# Reading a nanobody interface on a GntR family regulator

The target, a GntR family transcriptional regulator from Dietzia psychralcaliphila: MSLAVDPASAEPPFRQLKGQIVEGVKRGALTPGTRLPAVRKLAEEVGVSTATAAKVYRELEESGVLEGRGRSGTFVSAADLPGSVLARAAEEFAERAAGSGFGAEEAVAAVRNAFGNLG

The starting binder, a nanobody (VHH) of 118 residues: QVQLQESGGGLVQAGGSLRLSCAASAALSDLWLVGWYRQAPGKERAAAAAAHRDSPTYAADSVKGRFTISRDNAKNTVYLQMNSLKPEDTAVYYCAALRGIFAPSFYWGQGTQVTVSS

The two are predicted to dock like this:
Amino acid sequence: MSLAVDPASAEPPFRQLKGQIVEGVKRGALTPGTRLPAVRKLAEEVGVSTATAAKVYRELEESGVLEGRGRSGTFVSAADLPGSVLARAAEEFAERAAGSGFGAEEAVAAVRNAFGNLG
Amino acid sequence: QVQLQESGGGLVQAGGSLRLSCAASAALSDLWLVGWYRQAPGKERAAAAAAHRDSPTYAADSVKGRFTISRDNAKNTVYLQMNSLKPEDTAVYYCAALRGIFAPSFYWGQGTQVTVSS
Repeated sequence: MSLAVDPASAEPPFRQLKGQIVEGVKRGALTPGTRLPAVRKLAEEVGVSTATAAKVYRELEESGVLEGRGRSGTFVSAADLPGSVLARAAEEFAERAAGSGFGAEEAVAAVRNAFGNLG
Repeated sequence: QVQLQESGGGLVQAGGSLRLSCAASAALSDLWLVGWYRQAPGKERAAAAAAHRDSPTYAADSVKGRFTISRDNAKNTVYLQMNSLKPEDTAVYYCAALRGIFAPSFYWGQGTQVTVSS
């Protein structure tokens, strides 16, 4: 049973799979240096398109959670962590919000609303 | 269902060594991950060392060079050789396994106490 994606969930399959990989890192299943399946095999195992699986890997590589090693495949990054991904995203948002004249309370409310709309 | 049974814990002086063993009820080749996780007092359970299918073995930075995970497929047994032990290594050590990379839950052993006195 490989049920990383729940089709009944309000969360899109791409985000569910991304969250499953991040959760795997956080809980210690996906330790640094762990090899992930090839895109095609991942797609097959979780029941998504290869385009969806490729997008997930690409985005996690861009955020530093995964690293590509060319023909060797995709690996969990030696760099520390999903925490730094969230922190970097928060810094970018805070800079843009502050640059537009918004305070922290307004920014937090906007983030909570955005999570409500991802459904 | 996979059953895991740890042994080899105990009290040891700092600088000493212990070898933990974990007997599995399933063939190790059927498991994507076998590993050792530890929970120190007041802390969350964390990976100490792990062996994944098709990946190099892992050791946490805090134990790298001191702990070595190994396995004996014929005996369905996973070992953790723990050298140069420090008081901060004091924890309950759990053997754990996953059948697949996205398996929803670990199989856990009951845990074995390792206490390192200064």

The site centres on a target loop running from G28 to P37. The binder's CDR1, CDR2 and framework residue Y37 meet this loop, while CDR3 also reaches target I21, R27 and L42. Numbering is sequential along each chain and follows no antibody scheme.

All structures and binding effects here are computed, and none is measured. Each variant is built on the reference, the best design so far, and compared with it.

## CDR2 and the tip of CDR3

Would you expect H52E with I101V to help this binder engage the target?

Result: No, the pair is predicted to hinder engagement severely. Binder H52 hydrogen-bonds to target T34 and the A29 backbone and rests against T31 and T34, while binder I101 packs on target L30, L36 and P37. Glutamate replaces a ring with a flexible acid, and valine shortens a hydrophobic contact. The variant has no reliable pose, and either substitution could be responsible.

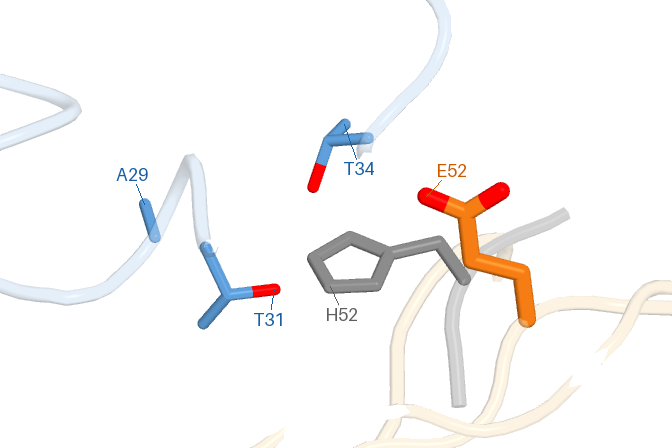
H52E near target A29, T31 and T34, laid onto the reference pose, with the old side chain gray, the new one orange and target residues blue. Dashes in these pictures mark polar contacts in a single prediction; the discussion ignores those that don't recur across predictions.

Do Y58I and A103L confer improved recognition of the target?

Result: No, predicted recognition worsens sharply. Binder Y58 lies against target T31 and P32, and binder A103 makes a backbone hydrogen bond to target R27. Aromatic rings often stack well on proline, so isoleucine may fit poorly, or leucine may crowd CDR3. No dependable pose emerges to settle the matter.

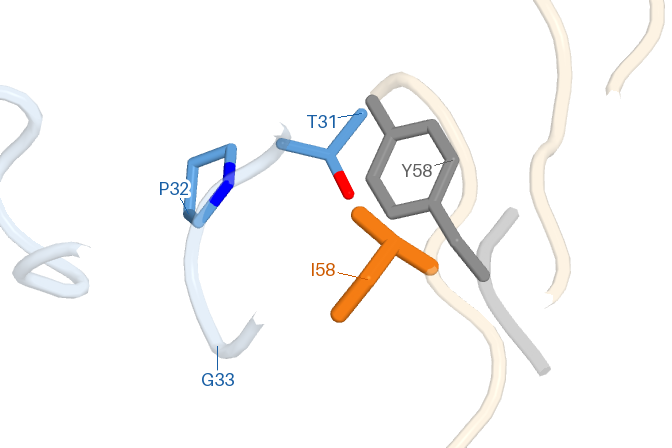
Y58I beside target T31, P32 and G33.

True or false: would the I101R variant outperform the reference in binding?

Result: False, it is predicted to underperform badly. This substitution alone leaves the binder without a convincing pose. Arginine brings a long, charged side chain to the nonpolar patch of target L30, L36 and P37, which probably suits isoleucine much better.

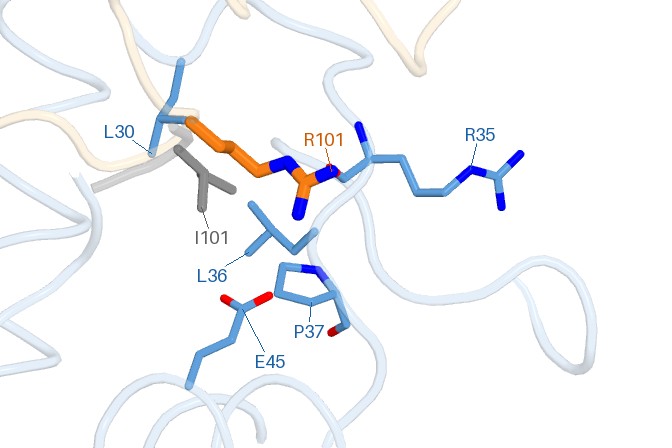
I101R among target L30, R35, L36, P37 and E45.

Is F102Y with A103G an upgrade?

Result: No, it is a large predicted downgrade, with no settled pose. Binder F102 packs on target I21 and L42, where a tyrosine hydroxyl might lack a partner. Glycine could also loosen the binder backbone that bonds to target R27. The two effects cannot be separated.

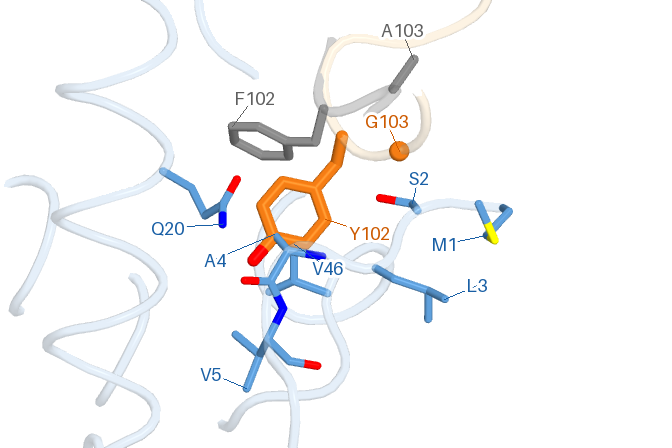
F102Y and A103G laid onto the reference pose, near target residues including L3, Q20 and V46.

Do Y58L and I101L leave the binder binding better or worse than the reference?

Result: Worse, by prediction. Both positions stay hydrophobic, yet the binder's placement becomes uncertain. Shape may matter here, since leucine lacks both the flat ring that meets target P32 and the early branch of the isoleucine that meets target L36 and P37.

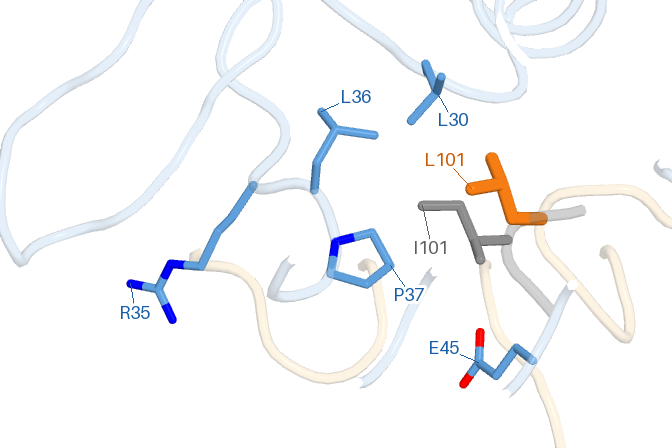
I101L near target L30, L36 and P37.

Should D54Y with Y58F help the binder engage the target?

Result: No, the pair is expected to hinder it greatly. Binder D54, in CDR2, bonds through its backbone to target R35, and tyrosine removes a negative charge near that arginine. F58 keeps the ring but drops the hydroxyl. With no trustworthy pose, even this conservative change cannot be judged separately.

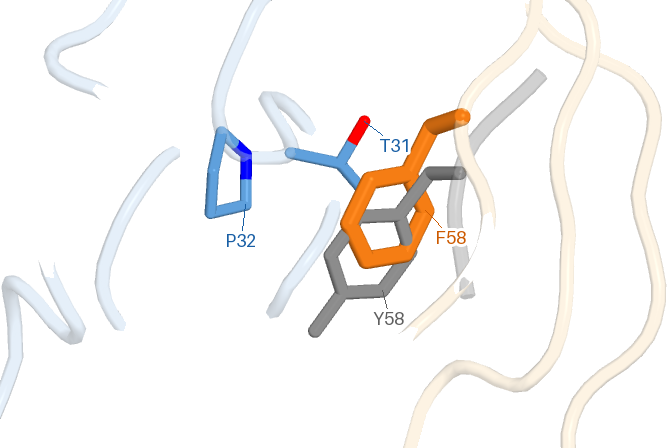
Y58F next to target T31 and P32.

Do I101T and A103T improve recognition of the target?

Result: No, computed recognition falls steeply, and no clear pose remains. Threonine offers a smaller, more polar surface to target L30, L36 and P37. At binder position 103, its branch may disturb the backbone that bonds to target R27. The reference is still the starting design.

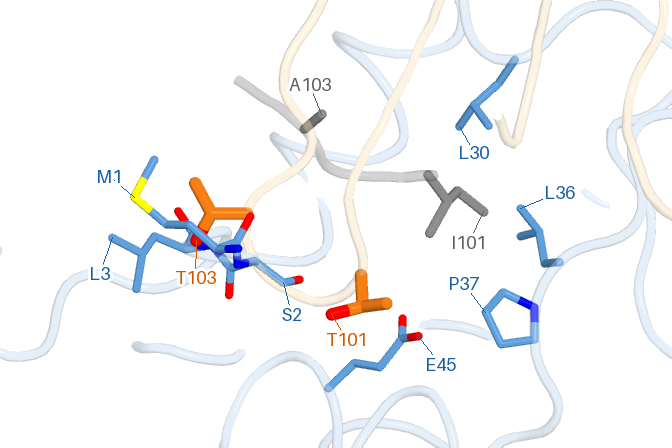
I101T and A103T laid onto the reference pose, near target residues including L3, L30, L36 and P37.

## The flanks of CDR3 and the neighbouring loops

True or false: would the variant with L33M and P104L outperform the reference?

Result: True, it is predicted to outperform it. Binder P104 has a backbone hydrogen bond to target R27. L104 instead pairs backbone to backbone with target M1 and packs on target L3 and L30. In CDR1, binder L33 touches target A29, whereas M33 keeps no steady contact, and binder H52 loses its bond to target T34.

Replacing proline frees a backbone NH and adds hydrophobic reach, which plausibly engages the target's N-terminus, although neither substitution is tested alone. Both are carried into the new reference.

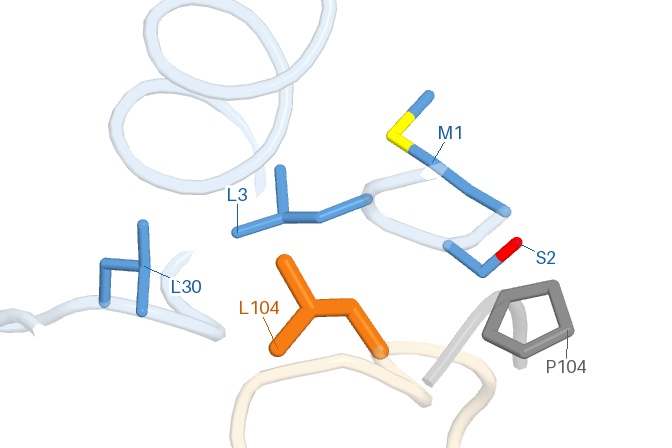
P104L with target M1, S2, L3 and L30, the old binder laid onto the new pose.

Is H52Y with L98A an upgrade?

Result: No, the prediction is a steep downgrade, without a credible pose. Binder H52 now hydrogen-bonds to target T31 and the A29 backbone, and the longer tyrosine may not reproduce that geometry. Alanine also trims away most of binder L98, the CDR3 side chain that leans on target A29.

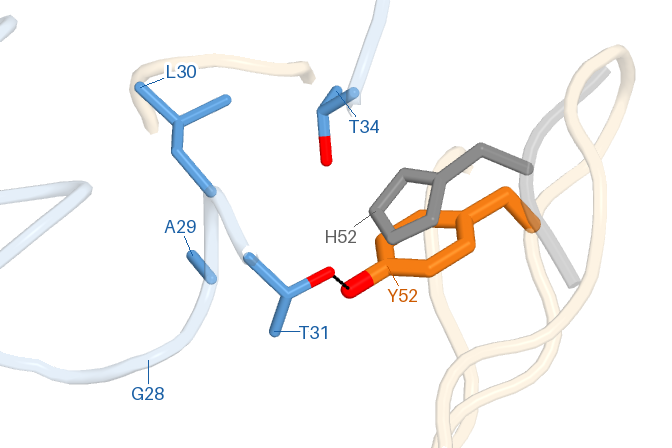
H52Y near target A29, T31 and T34.

With L104V and F106M, does the binder hold the target better or worse than the reference does?

Result: Much worse, as modelled. Binder V104 returns to a backbone bond with target R27, giving up M1, L3 and L30, and binder F102 loses contact with target E45. Binder M106 still packs on target A29, as F106 does. The contacts point toward valine's shorter reach, but methionine may contribute too.

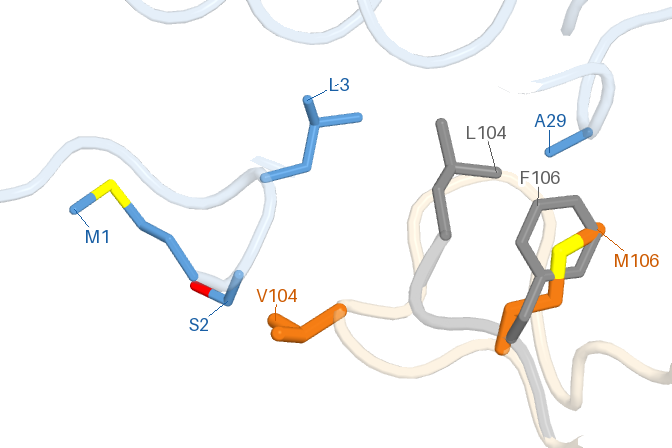
L104V and F106M with target M1, S2, L3 and A29, the old binder laid onto the new pose.

Would you expect Y58M with F106Y to help engagement?

Result: No, predicted engagement suffers heavily. Methionine removes the ring that covers target T31 and P32, while tyrosine adds a hydroxyl to the ring that meets target A29. The pose is too uncertain to show which matters more.

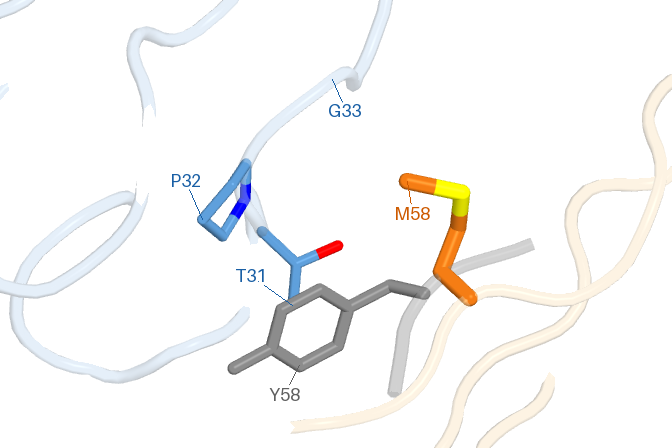
Y58M laid onto the reference pose, beside target T31, P32 and G33.

Does F106L confer improved recognition?

Result: No, recognition is predicted to worsen greatly. Leucine still packs on target A29, so the local contact does not explain the drop. Farther away, binder H52 regains a hydrogen bond to target T34 but loses its bond to the A29 backbone and its packing on T31 and T34. This suggests a shift in how the binder sits.

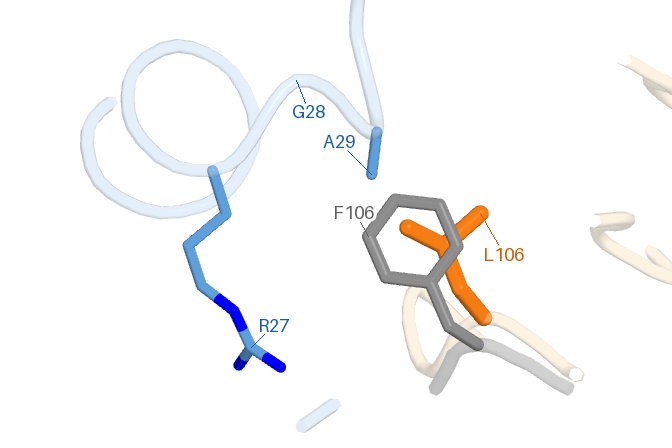
F106L beside target R27, G28 and A29.

True or false: would F102D with F106H beat the reference?

Result: False, it is expected to fall far short, and no firm pose is found. Binder F102 now nestles among target L3, P37, L42, E45 and V46. Aspartate would leave this largely hydrophobic pocket underfilled and put a negative charge near E45. Histidine also makes the contact with target A29 more polar.

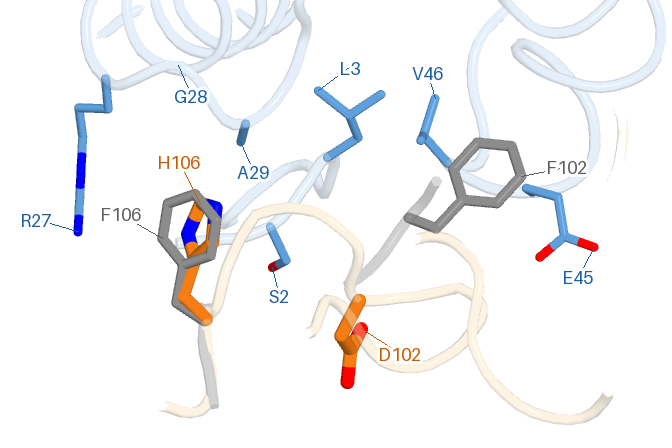
F102D and F106H laid onto the reference pose, near target L3, A29, E45 and V46.

Is F106H by itself an upgrade?

Result: No, it is a major predicted downgrade. The pose becomes unreliable even with binder F102 intact, so the previous loss cannot simply be blamed on aspartate. The methyl group of target A29 probably favors a nonpolar neighbour over a polar ring.

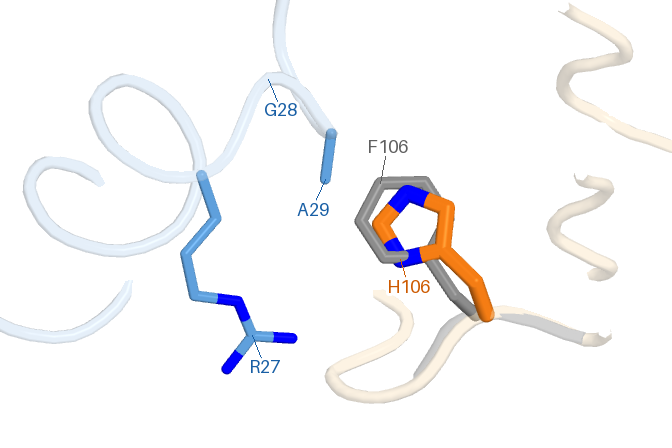
F106H next to target R27, G28 and A29.

Does L98M leave the binder gripping the target better or worse than the reference?

Result: Far worse, in the prediction. Binder L98 packs on target A29, but M98 only grazes A29 and M1. Binder L104 loses its backbone bond to target M1, although binder I101 gains backbone pairing and packing with target L3, and binder H52 bonds to target T34. Leucine's compact branch may support CDR3 better, and the new contacts apparently do not compensate.

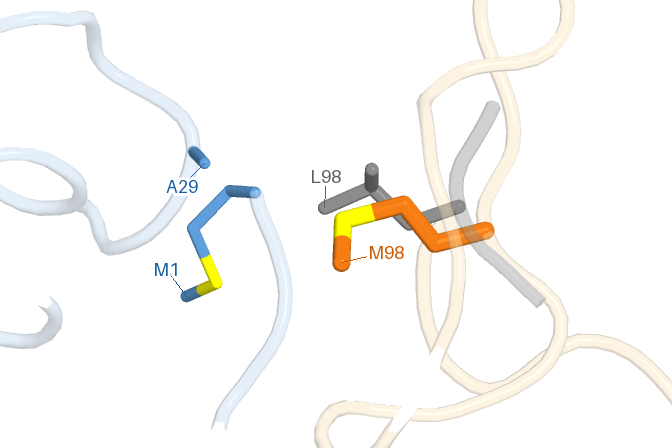
L98M near target M1 and A29.

Should L104I help the binder engage the target?

Result: No, it is expected to hinder engagement substantially. Binder I104 keeps the backbone bond to target M1 but packs on S2 in place of L3 and L30. Like valine, isoleucine branches close to the backbone, which seems to keep it from reaching those target leucines.

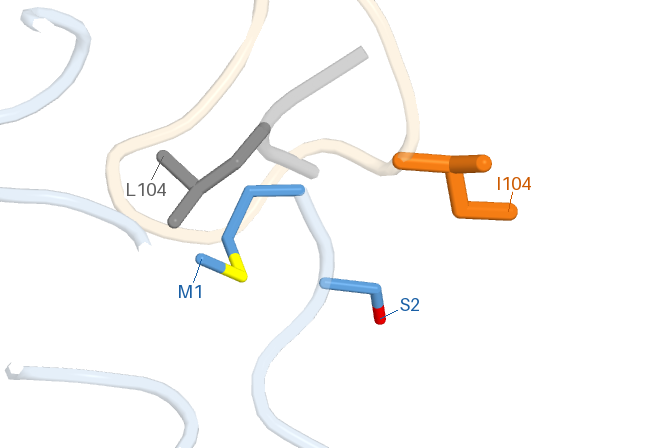
L104I with target M1 and S2, the old binder laid onto the new pose.

Does S105D improve recognition of the target?

Result: Yes, predicted recognition improves. Binder S105 bonds to the backbone of target M1 through both its main chain and its side chain. D105 preserves this arrangement and adds packing on M1. The closer fit may explain the gain, perhaps helped by attraction between the carboxylate and the target's amino terminus. D105 joins the reference.

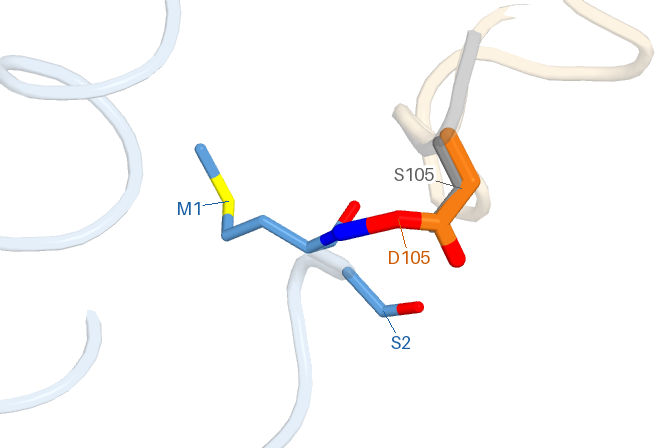
S105D beside target M1 and S2.

True or false: would S55G with F106L outperform the reference?

Result: True, it is predicted to do better, and both substitutions are kept. In CDR2, binder S55 packs on target T34 and bonds to the R35 backbone, whereas G55 only brushes target G33 and F75. Binder W32 now bonds to that backbone, giving up its packing on target L30 and T34. Binder A50 gains contact with target T31, and binder H52 gains target G33 while losing its A29 bond. Binder L106 stays on target A29.

Glycine may let CDR2 settle differently. F106L alone is strongly unfavorable on the earlier reference, so its effect appears to depend on context, which now includes both G55 and D105.

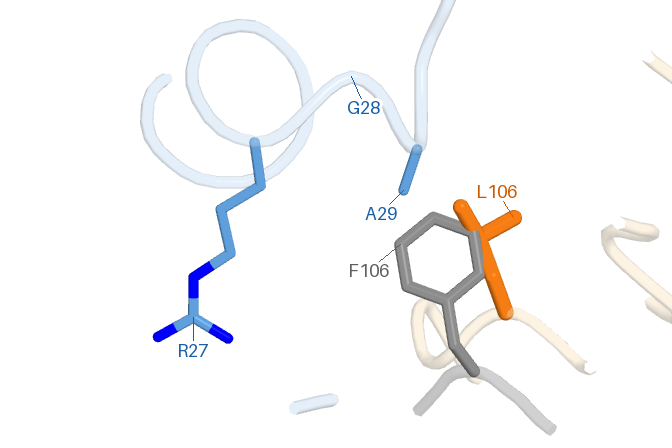
F106L near target R27, G28 and A29.

## The whole interface

The best design overall carries L33M, S55G, P104L, S105D and F106L. It is predicted to bind far better than the starting design, and its modelled interface is confident.

Its sequence: QVQLQESGGGLVQAGGSLRLSCAASAALSDLWMVGWYRQAPGKERAAAAAAHRDGPTYAADSVKGRFTISRDNAKNTVYLQMNSLKPEDTAVYYCAALRGIFALDLYWGQGTQVTVSS

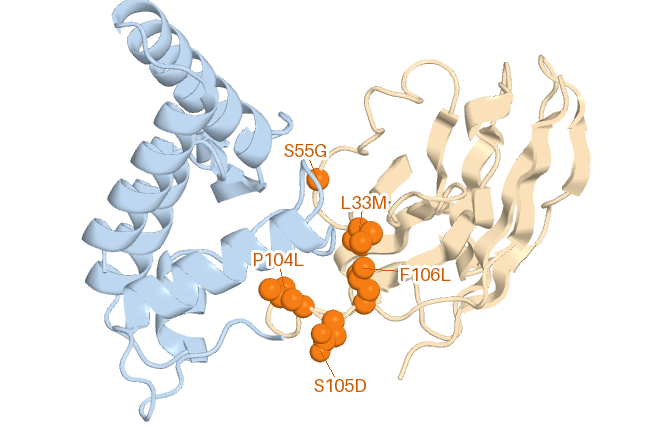
The whole final complex, with the target pale blue, the binder pale orange and side chains that differ from the start shown as orange spheres.

The predictions favor a CDR3 that combines hydrophobic packing with backbone pairing at the target's N-terminus. Binder I101 covers target L36 and P37, while F102 pairs with target L3 and sits among L3, P37, K41, L42, E45 and V46. Leucine at binder position 104 reaches target L3 and L30, and both it and D105 bond to target M1. Binder 98 is best left as leucine, and 106 as a nonpolar partner for target A29, with phenylalanine or leucine preferred according to context.

Along the target loop, the favored design keeps binder H52 bonded to T31 and T34, and the ring of binder Y58 against T31 and P32. Binder W32 and Y37 bond to the target backbone at R35 and G28, respectively. The case for keeping H52, Y58 and F102 is less direct, because each is only ever changed alongside another residue.

The predictions argue against arginine at binder position 101, histidine at 106, methionine at 98 and early branching at 104. On this surface, a side chain's shape appears to matter as much as its hydrophobicity.